Nanobody substitutions against an Arabidopsis Gnk2-homologous domain

The target is the Gnk2-homologous domain of probable cysteine-rich repeat secretory protein 6 from Arabidopsis thaliana.

Target sequence: QPSQNLTDCNQFPDTYQSNRNTVLSTLRNHSSLGSYYFNATAGLSPNTVYGMFLCIGNISKTSCSNCVHSATLEMDKSCESHDTSFMFSDECMVRYSDNSF

Starting nanobody, numbered sequentially along the chain: EVQLVESGGGLVKPGGSLRLSCAASGFTMSEVQMFWFRQAPGKEREFVSAIDKDDVPEYADSVKGRFTISRDNAKNSLYLQMNSLRAEDTAVYYCVTFLEVGGEWDLYWGQGTLVTVSS

Folding the sequences together gives this model.
Amino acid sequence: QPSQNLTDCNQFPDTYQSNRNTVLSTLRNHSSLGSYYFNATAGLSPNTVYGMFLCIGNISKTSCSNCVHSATLEMDKSCESHDTSFMFSDECMVRYSDNSF
Amino acid sequence: EVQLVESGGGLVKPGGSLRLSCAASGFTMSEVQMFWFRQAPGKEREFVSAIDKDDVPEYADSVKGRFTISRDNAKNSLYLQMNSLRAEDTAVYYCVTFLEVGGEWDLYWGQGTLVTVSS
Repeated sequence: QPSQNLTDCNQFPDTYQSNRNTVLSTLRNHSSLGSYYFNATAGLSPNTVYGMFLCIGNISKTSCSNCVHSATLEMDKSCESHDTSFMFSDECMVRYSDNSF
Repeated sequence: EVQLVESGGGLVKPGGSLRLSCAASGFTMSEVQMFWFRQAPGKEREFVSAIDKDDVPEYADSVKGRFTISRDNAKNSLYLQMNSLRAEDTAVYYCVTFLEVGGEWDLYWGQGTLVTVSS
């Protein structure tokens, strides 16, 4: 009988989840490089993941990076496959999806 | 229905100027942040400029000092004054906003207007 929690699914991600983690890592990297907008794609059909971030308002590069890091690290915790997620605040929005946008 | 319709693109020589317009409908422009993005042939879409709900502008480093974003909230219209144009400014320019419609947040893009800077 499998007993699964967030730790277990993060240890053994499926192809989609692995592609999602790749997209989210790419977004974090670009926010750390000073980008206020970036989009990324990872994987092949039927496991393609599309993601983007946009920093909102006239926030500093540091605030933008912190917002994107926090959002994407929370998104990394999903154990669902072929899901979508959309997180936003006064500082940034971050999105990933199995469909392009 | 949310619509963003850009206009004002065209062919211009280096050093020239153009003014882009974006007519918005289906939402009140004064309540949201508005953006200009561009996409050069074979390149990804890139940020150009933004103006927040308090009319504070932001610009990409590559356009600072040459481009000016503004809006006329009475006409629900956004503008981009583009001066000292260079060949690298050649791109399709998009008017963009981030909105909640029907309980869902999404980015809304216009169809784009082509700017060609050619000697």

Every structure and binding outcome here is a computed prediction, not a measurement.

Step 1. Problem: If the binder carries E58N, does its predicted binding get stronger? Solution: No, it is predicted to weaken. The substitution removes a negative charge from CDR2. Neither version has a reliable placement on the target, so contacts cannot explain the result. The starting design remains the parent, the best design so far and the basis for the next step.

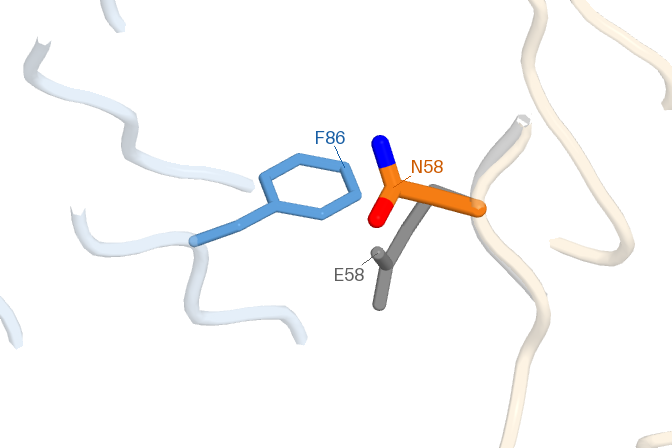
E58N near target F86, with the parent laid onto the variant's pose, the old side chain gray, the new one orange and the target blue. Each close-up shows one of several predicted models, with close polar atoms joined by dashes; the text goes by what most predictions agree on, which may be fewer bonds.

Step 2. Problem: Say we put Q33M+D106Q into the binder. Gain, loss, or no real change? Solution: A predicted loss. CDR1 trades an amide for a hydrophobic side chain, and CDR3 loses a negative charge. The binding mode is still unresolved, so the cause is unclear. The parent stays.

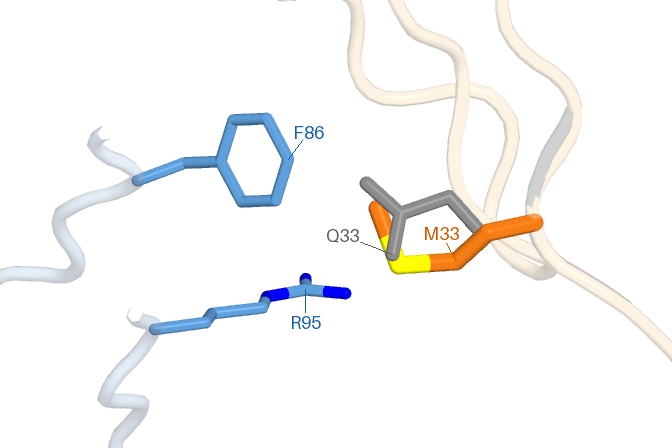
Q33M with target F86 and R95, the parent overlaid on the variant's pose.

Step 3. Problem: How would you describe the impact of E58N+L99A on binding? Solution: Positive, by prediction. The binder now takes a defined position, with its N58 resting against the target's N58, while A99 in CDR3 makes no lasting contact. Since E58N alone fares worse, L99A appears to matter, by itself or in combination. A smaller side chain may let CDR3 settle differently. This variant becomes the parent.

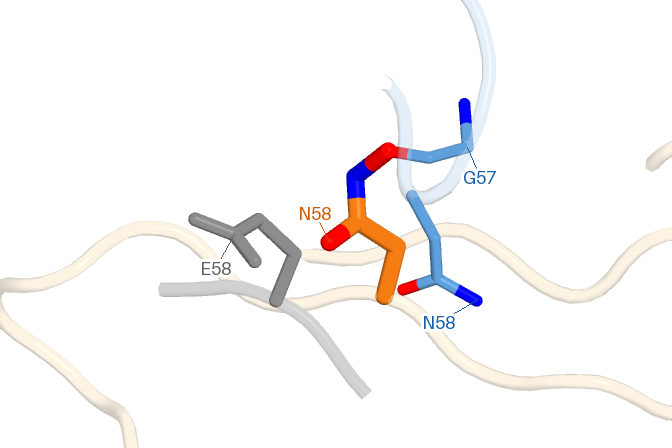
Binder E58N with target G57 and N58.

Step 4. Problem: Is the N58Q+D106R variant predicted to be the better binder? Solution: No, predicted worse. In the parent, binder N58 lies against target N58, and binder D106 forms a salt bridge with target R95. The variant cannot be placed reliably. Arginine at 106 would plausibly repel R95, though the longer amide at 58 may also contribute. Neither substitution is kept.

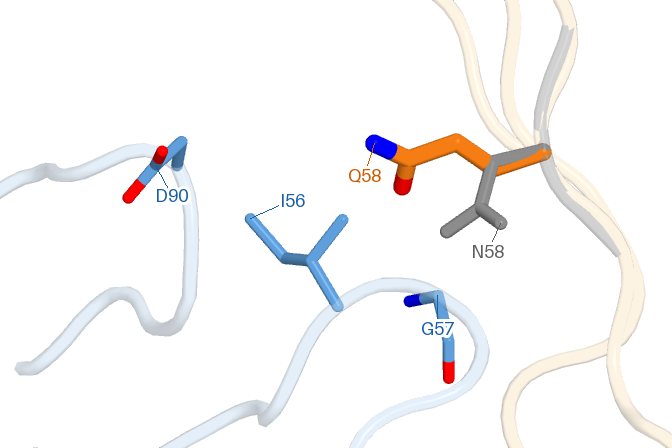
Binder N58Q with target I56, G57 and D90, the parent overlaid on the variant's pose.

Step 5. Problem: Should I prioritize P57Q when choosing which binders to make? Solution: No particular reason; predicted binding is about the same. P57 in CDR2 makes a backbone hydrogen bond to target N58, which the glutamine only grazes. Elsewhere, binder Q33 gains packing against target G57, and binder F47 and N58 against target Y36. These shifts may offset one another. The parent keeps proline.

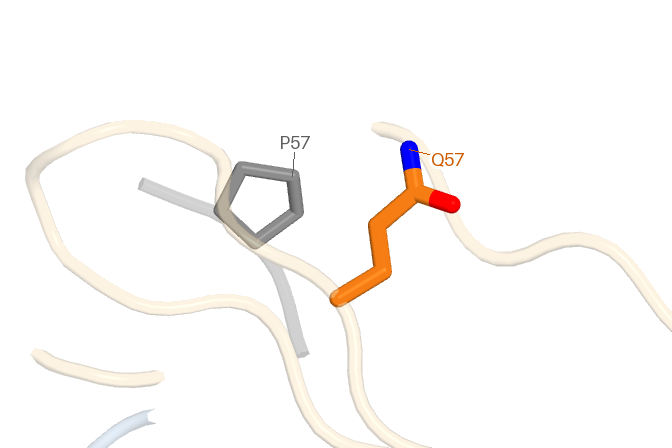
P57Q, with no target residue close enough to draw.

Step 6. Problem: Quick check on V56S+G102R: gain, loss, or wash? Solution: A computed loss. In the parent, V56 in CDR2 just brushes target N58, and G102 in CDR3 has no consistent partner. The variant has no dependable binding mode. Such sparse contacts explain little, although replacing glycine with bulky arginine could restrict the loop's shape. The pair is dropped.

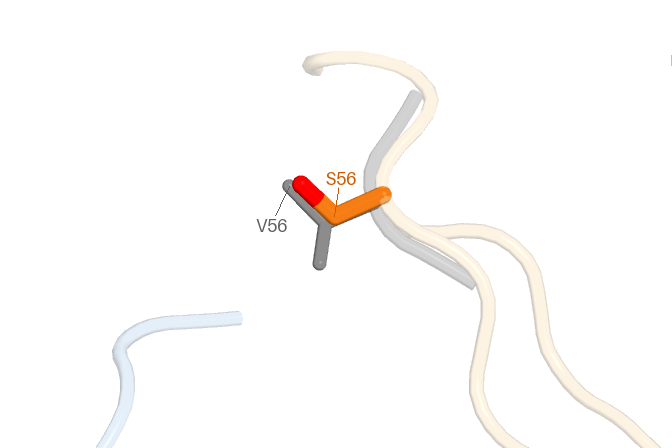
V56S, with the parent overlaid on the variant's pose and no target residue within drawing range.

Step 7. Problem: If the binder carries D106G, does it hold the target more strongly? Solution: No, binding is expected to weaken. Glycine removes the carboxylate that pairs with target R95, and the binder's placement becomes uncertain. This single substitution supports a role for the salt bridge, though extra flexibility in CDR3 could also hurt. D106 stays.

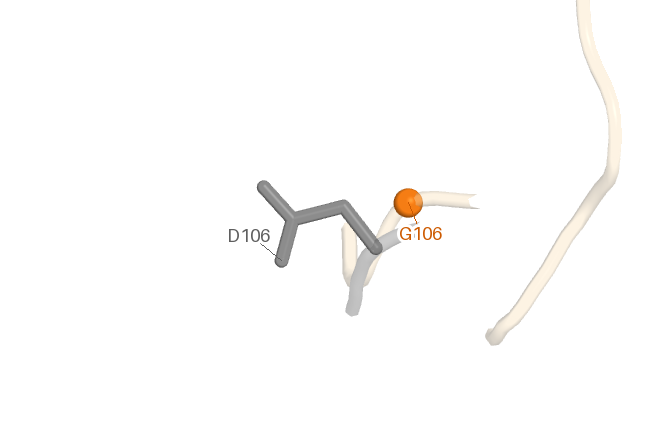
D106G, with the parent overlaid on the variant's pose and no target residue near enough to show.

Step 8. Problem: Say we engineer M29F into the binder. Gain, loss, or no real change? Solution: A predicted gain. Neither residue at this CDR1 position makes a steady contact with the target, and framework F37 even loses its packing against target L54. The contacts do not explain the gain; perhaps the aromatic ring supports the loop from within. M29F joins the parent.

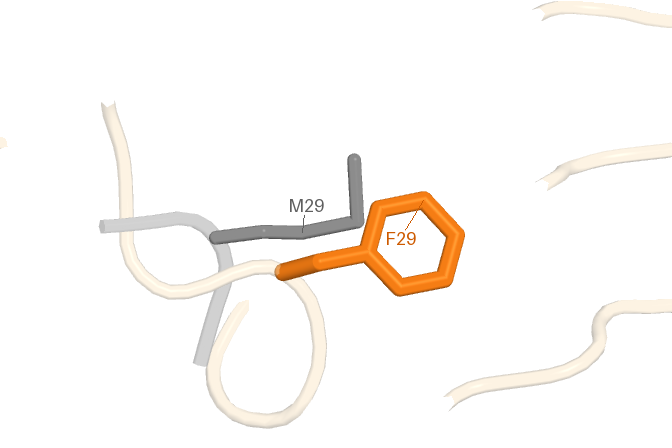
M29F, with no target residue within drawing range.

Step 9. Problem: What is the impact of P57Y+F98V on binding? Solution: Strongly negative, by prediction. In this parent, P57 only skims target N58, whereas F98 in CDR3 nestles among target I56, F86, F88 and M93. The variant has no reliable placement. Valine is probably too small to cover that hydrophobic patch, but the effect of tyrosine at 57 cannot be separated out. The parent is unchanged.

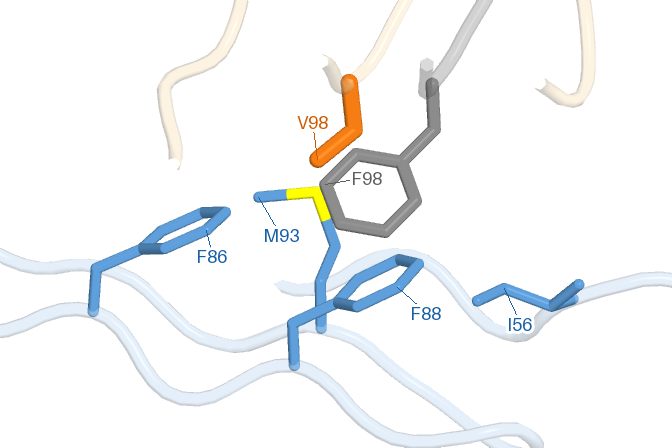
F98V with target I56, F86, F88 and M93.

Step 10. Problem: Is the E31S+D52H variant predicted to be the better binder? Solution: Yes, predicted far better. Position 31 in CDR1 has no steady target contact before or after. In CDR2, D52 only grazes target N58, while H52 sits against target G57, where the lack of a side chain may leave room for a ring. Binder F37 regains target L54, binder F47 meets target Y36, and binder N58 gains a hydrogen bond to the backbone of target I59. The interface seems better seated, though neither substitution can take sole credit. Both enter the parent.

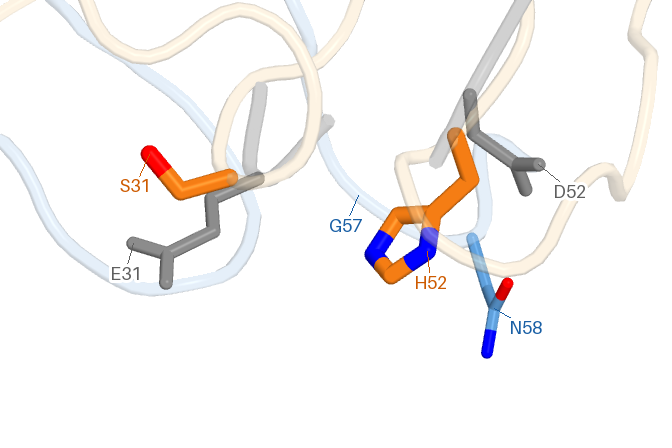
D52H and E31S with target G57 and N58.

Step 11. Problem: Should I prioritize Q33I? Solution: No, deprioritize it; predicted binding falls sharply. Q33 in CDR1 lies against target I56 and hydrogen-bonds to the backbone of target G57. With isoleucine, the binding mode is unresolved. Its branched, nonpolar side chain cannot make that hydrogen bond, which probably matters at this target loop. Q33 stays.

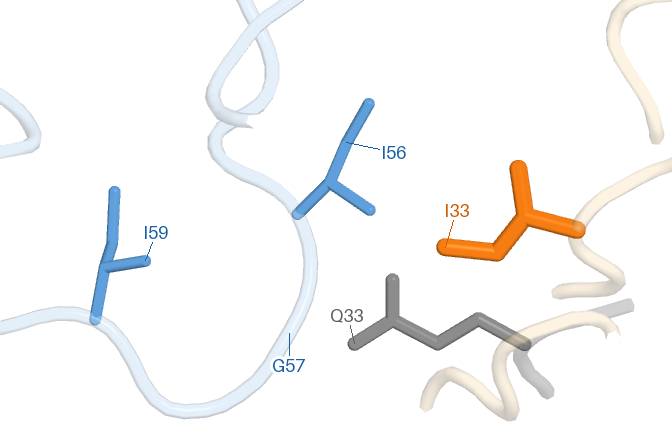
Q33I with target I56, G57 and I59.

Step 12. Problem: Quick sanity check on D55G: gain, loss, or wash? Solution: A large predicted loss. Neither residue at this CDR2 position steadily touches the target, yet the interface rearranges. Binder F37 leaves target L54, binder F47 moves from target Y36 to Y37, and binder N58 loses its hydrogen bond to target I59. Binder R45 and H52 gain hydrogen bonds to the target backbone at F101 and N58, respectively. Glycine may loosen CDR2 and shift how the binder sits. The parent keeps D55.

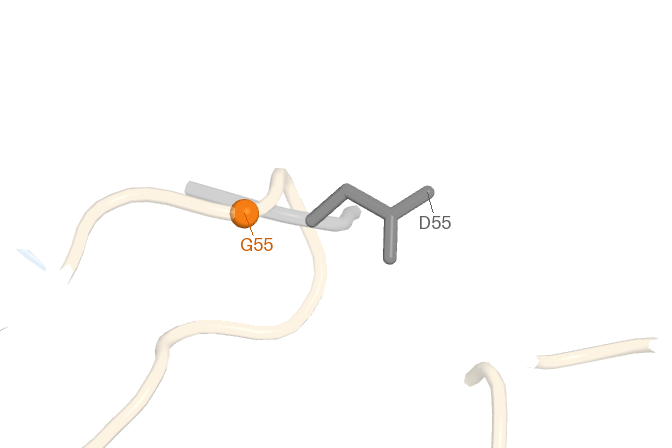
D55G, with no target residue close enough to draw.

Step 13. Problem: If the binder carries Q33E+N58H, does binding get stronger? Solution: No, it is predicted to weaken greatly. The parent's Q33 and N58 hydrogen-bond to the target backbone at G57 and I59, and pack against target I56 and I59. The variant cannot be positioned with confidence. Charged glutamate cannot donate a hydrogen bond as glutamine does, and histidine differs from asparagine in shape, so either could disturb the fit. Both are dropped.

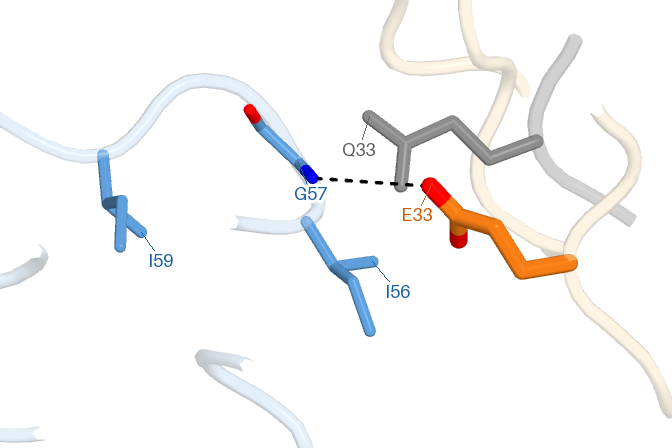
Q33E with target I56, G57 and I59.

Step 14. Problem: Say we introduce N58L+L107V. Gain, loss, or no real change? Solution: A slight predicted loss. Binder L58 rests against target N58 and I59 but lacks asparagine's hydrogen bond to the I59 backbone. In CDR3, L107 contacts target M52 and M93, while V107 contacts L54 and M93. Binder Q33 gains packing against target G57 as binder H52 loses it, and binder F35 picks up target I56 and I59. The new packing may partly repay what is lost. The parent stays.

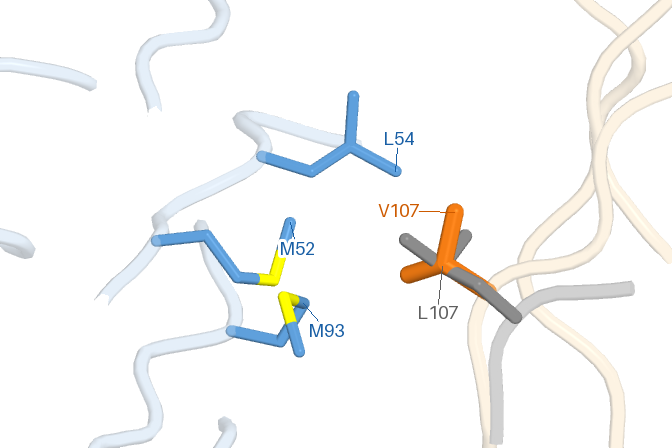
L107V with target M52, L54 and M93.

Step 15. Problem: How would you describe the impact of W105V+L107F? Solution: Strongly negative, as modelled. In the parent's CDR3, W105 lies against target F88, and L107 against target M52 and M93. The variant has no trustworthy placement. Valine gives up a broad aromatic surface and phenylalanine may crowd the methionines, but their effects cannot be told apart. Neither is kept.

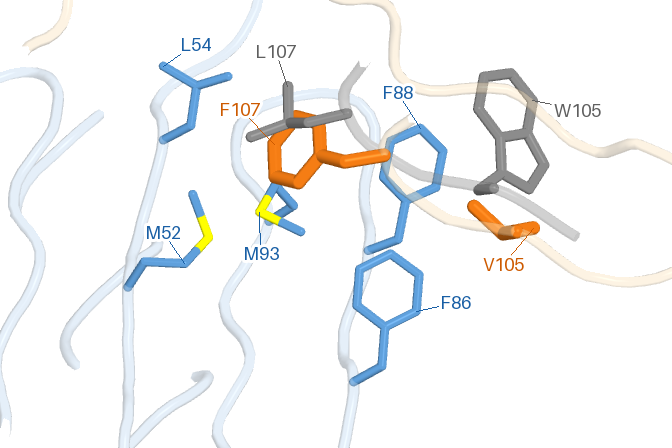
L107F and W105V with target M52, L54, F86, F88 and M93.

Step 16. Problem: Is the H52D+D55G variant predicted to be the better binder? Solution: No, predicted far worse. Binder H52 sits against target G57, whereas D52 only brushes target N58; position 55 still has no steady partner. Binder Q33, F37 and F47 lose their packing against target I56, L54 and Y36, respectively, while F47 gains target Y37 and binder V56 gains target N58. D55G alone already causes a large predicted loss, so the share due to H52D is unclear. The parent is retained.

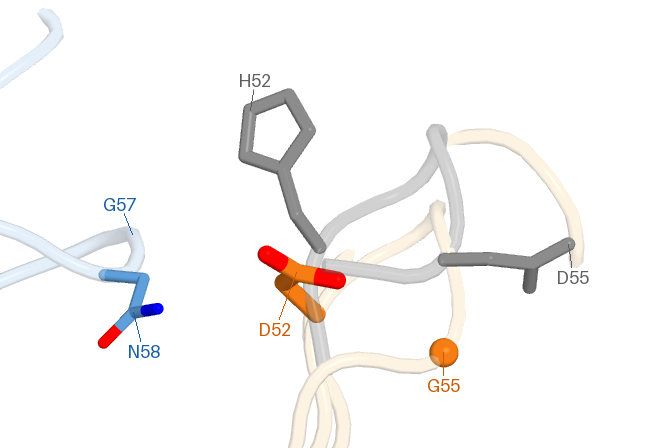
H52D and D55G with target G57 and N58.

The best design overall comes from step 10 and carries M29F+E31S+D52H+E58N+L99A. It is predicted to bind far better than the start, and its interface is modelled with moderate confidence.

Final sequence: EVQLVESGGGLVKPGGSLRLSCAASGFTFSSVQMFWFRQAPGKEREFVSAIHKDDVPNYADSVKGRFTISRDNAKNSLYLQMNSLRAEDTAVYYCVTFAEVGGEWDLYWGQGTLVTVSS

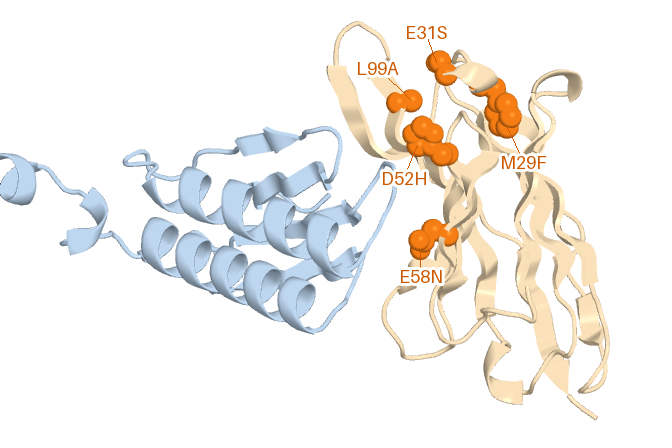
The whole final complex, with the target pale blue, the binder pale orange and side chains that differ from the start as orange spheres.

The predictions favor a binder that covers the target's hydrophobic strands with large nonpolar side chains. In CDR3, that means F98 against target I56, F86, F88 and M93, W105 against target F88, and L107 against target M52 and M93. Binder F35 and F37 extend the cover to target L54, with F37 also reaching target Y37 and binder F47 meeting the adjacent Y36. Acidic side chains match the target's positive charges: binder D106 pairs with R95, and framework D61, untested here, with K61.

Along the target loop from I56 to I59, the predictions favor neutral amides at binder 33 and 58 that hydrogen-bond to the backbone, with binder H52 against target G57. Away from direct contact, they favor binder F29 and D55, along with A99 and S31 in the combinations tested. They disfavor isoleucine at 33, glycine at 55 and loss of the acid at 106. Shrinking F98 or W105 also looks unfavorable, though that evidence comes only from paired substitutions.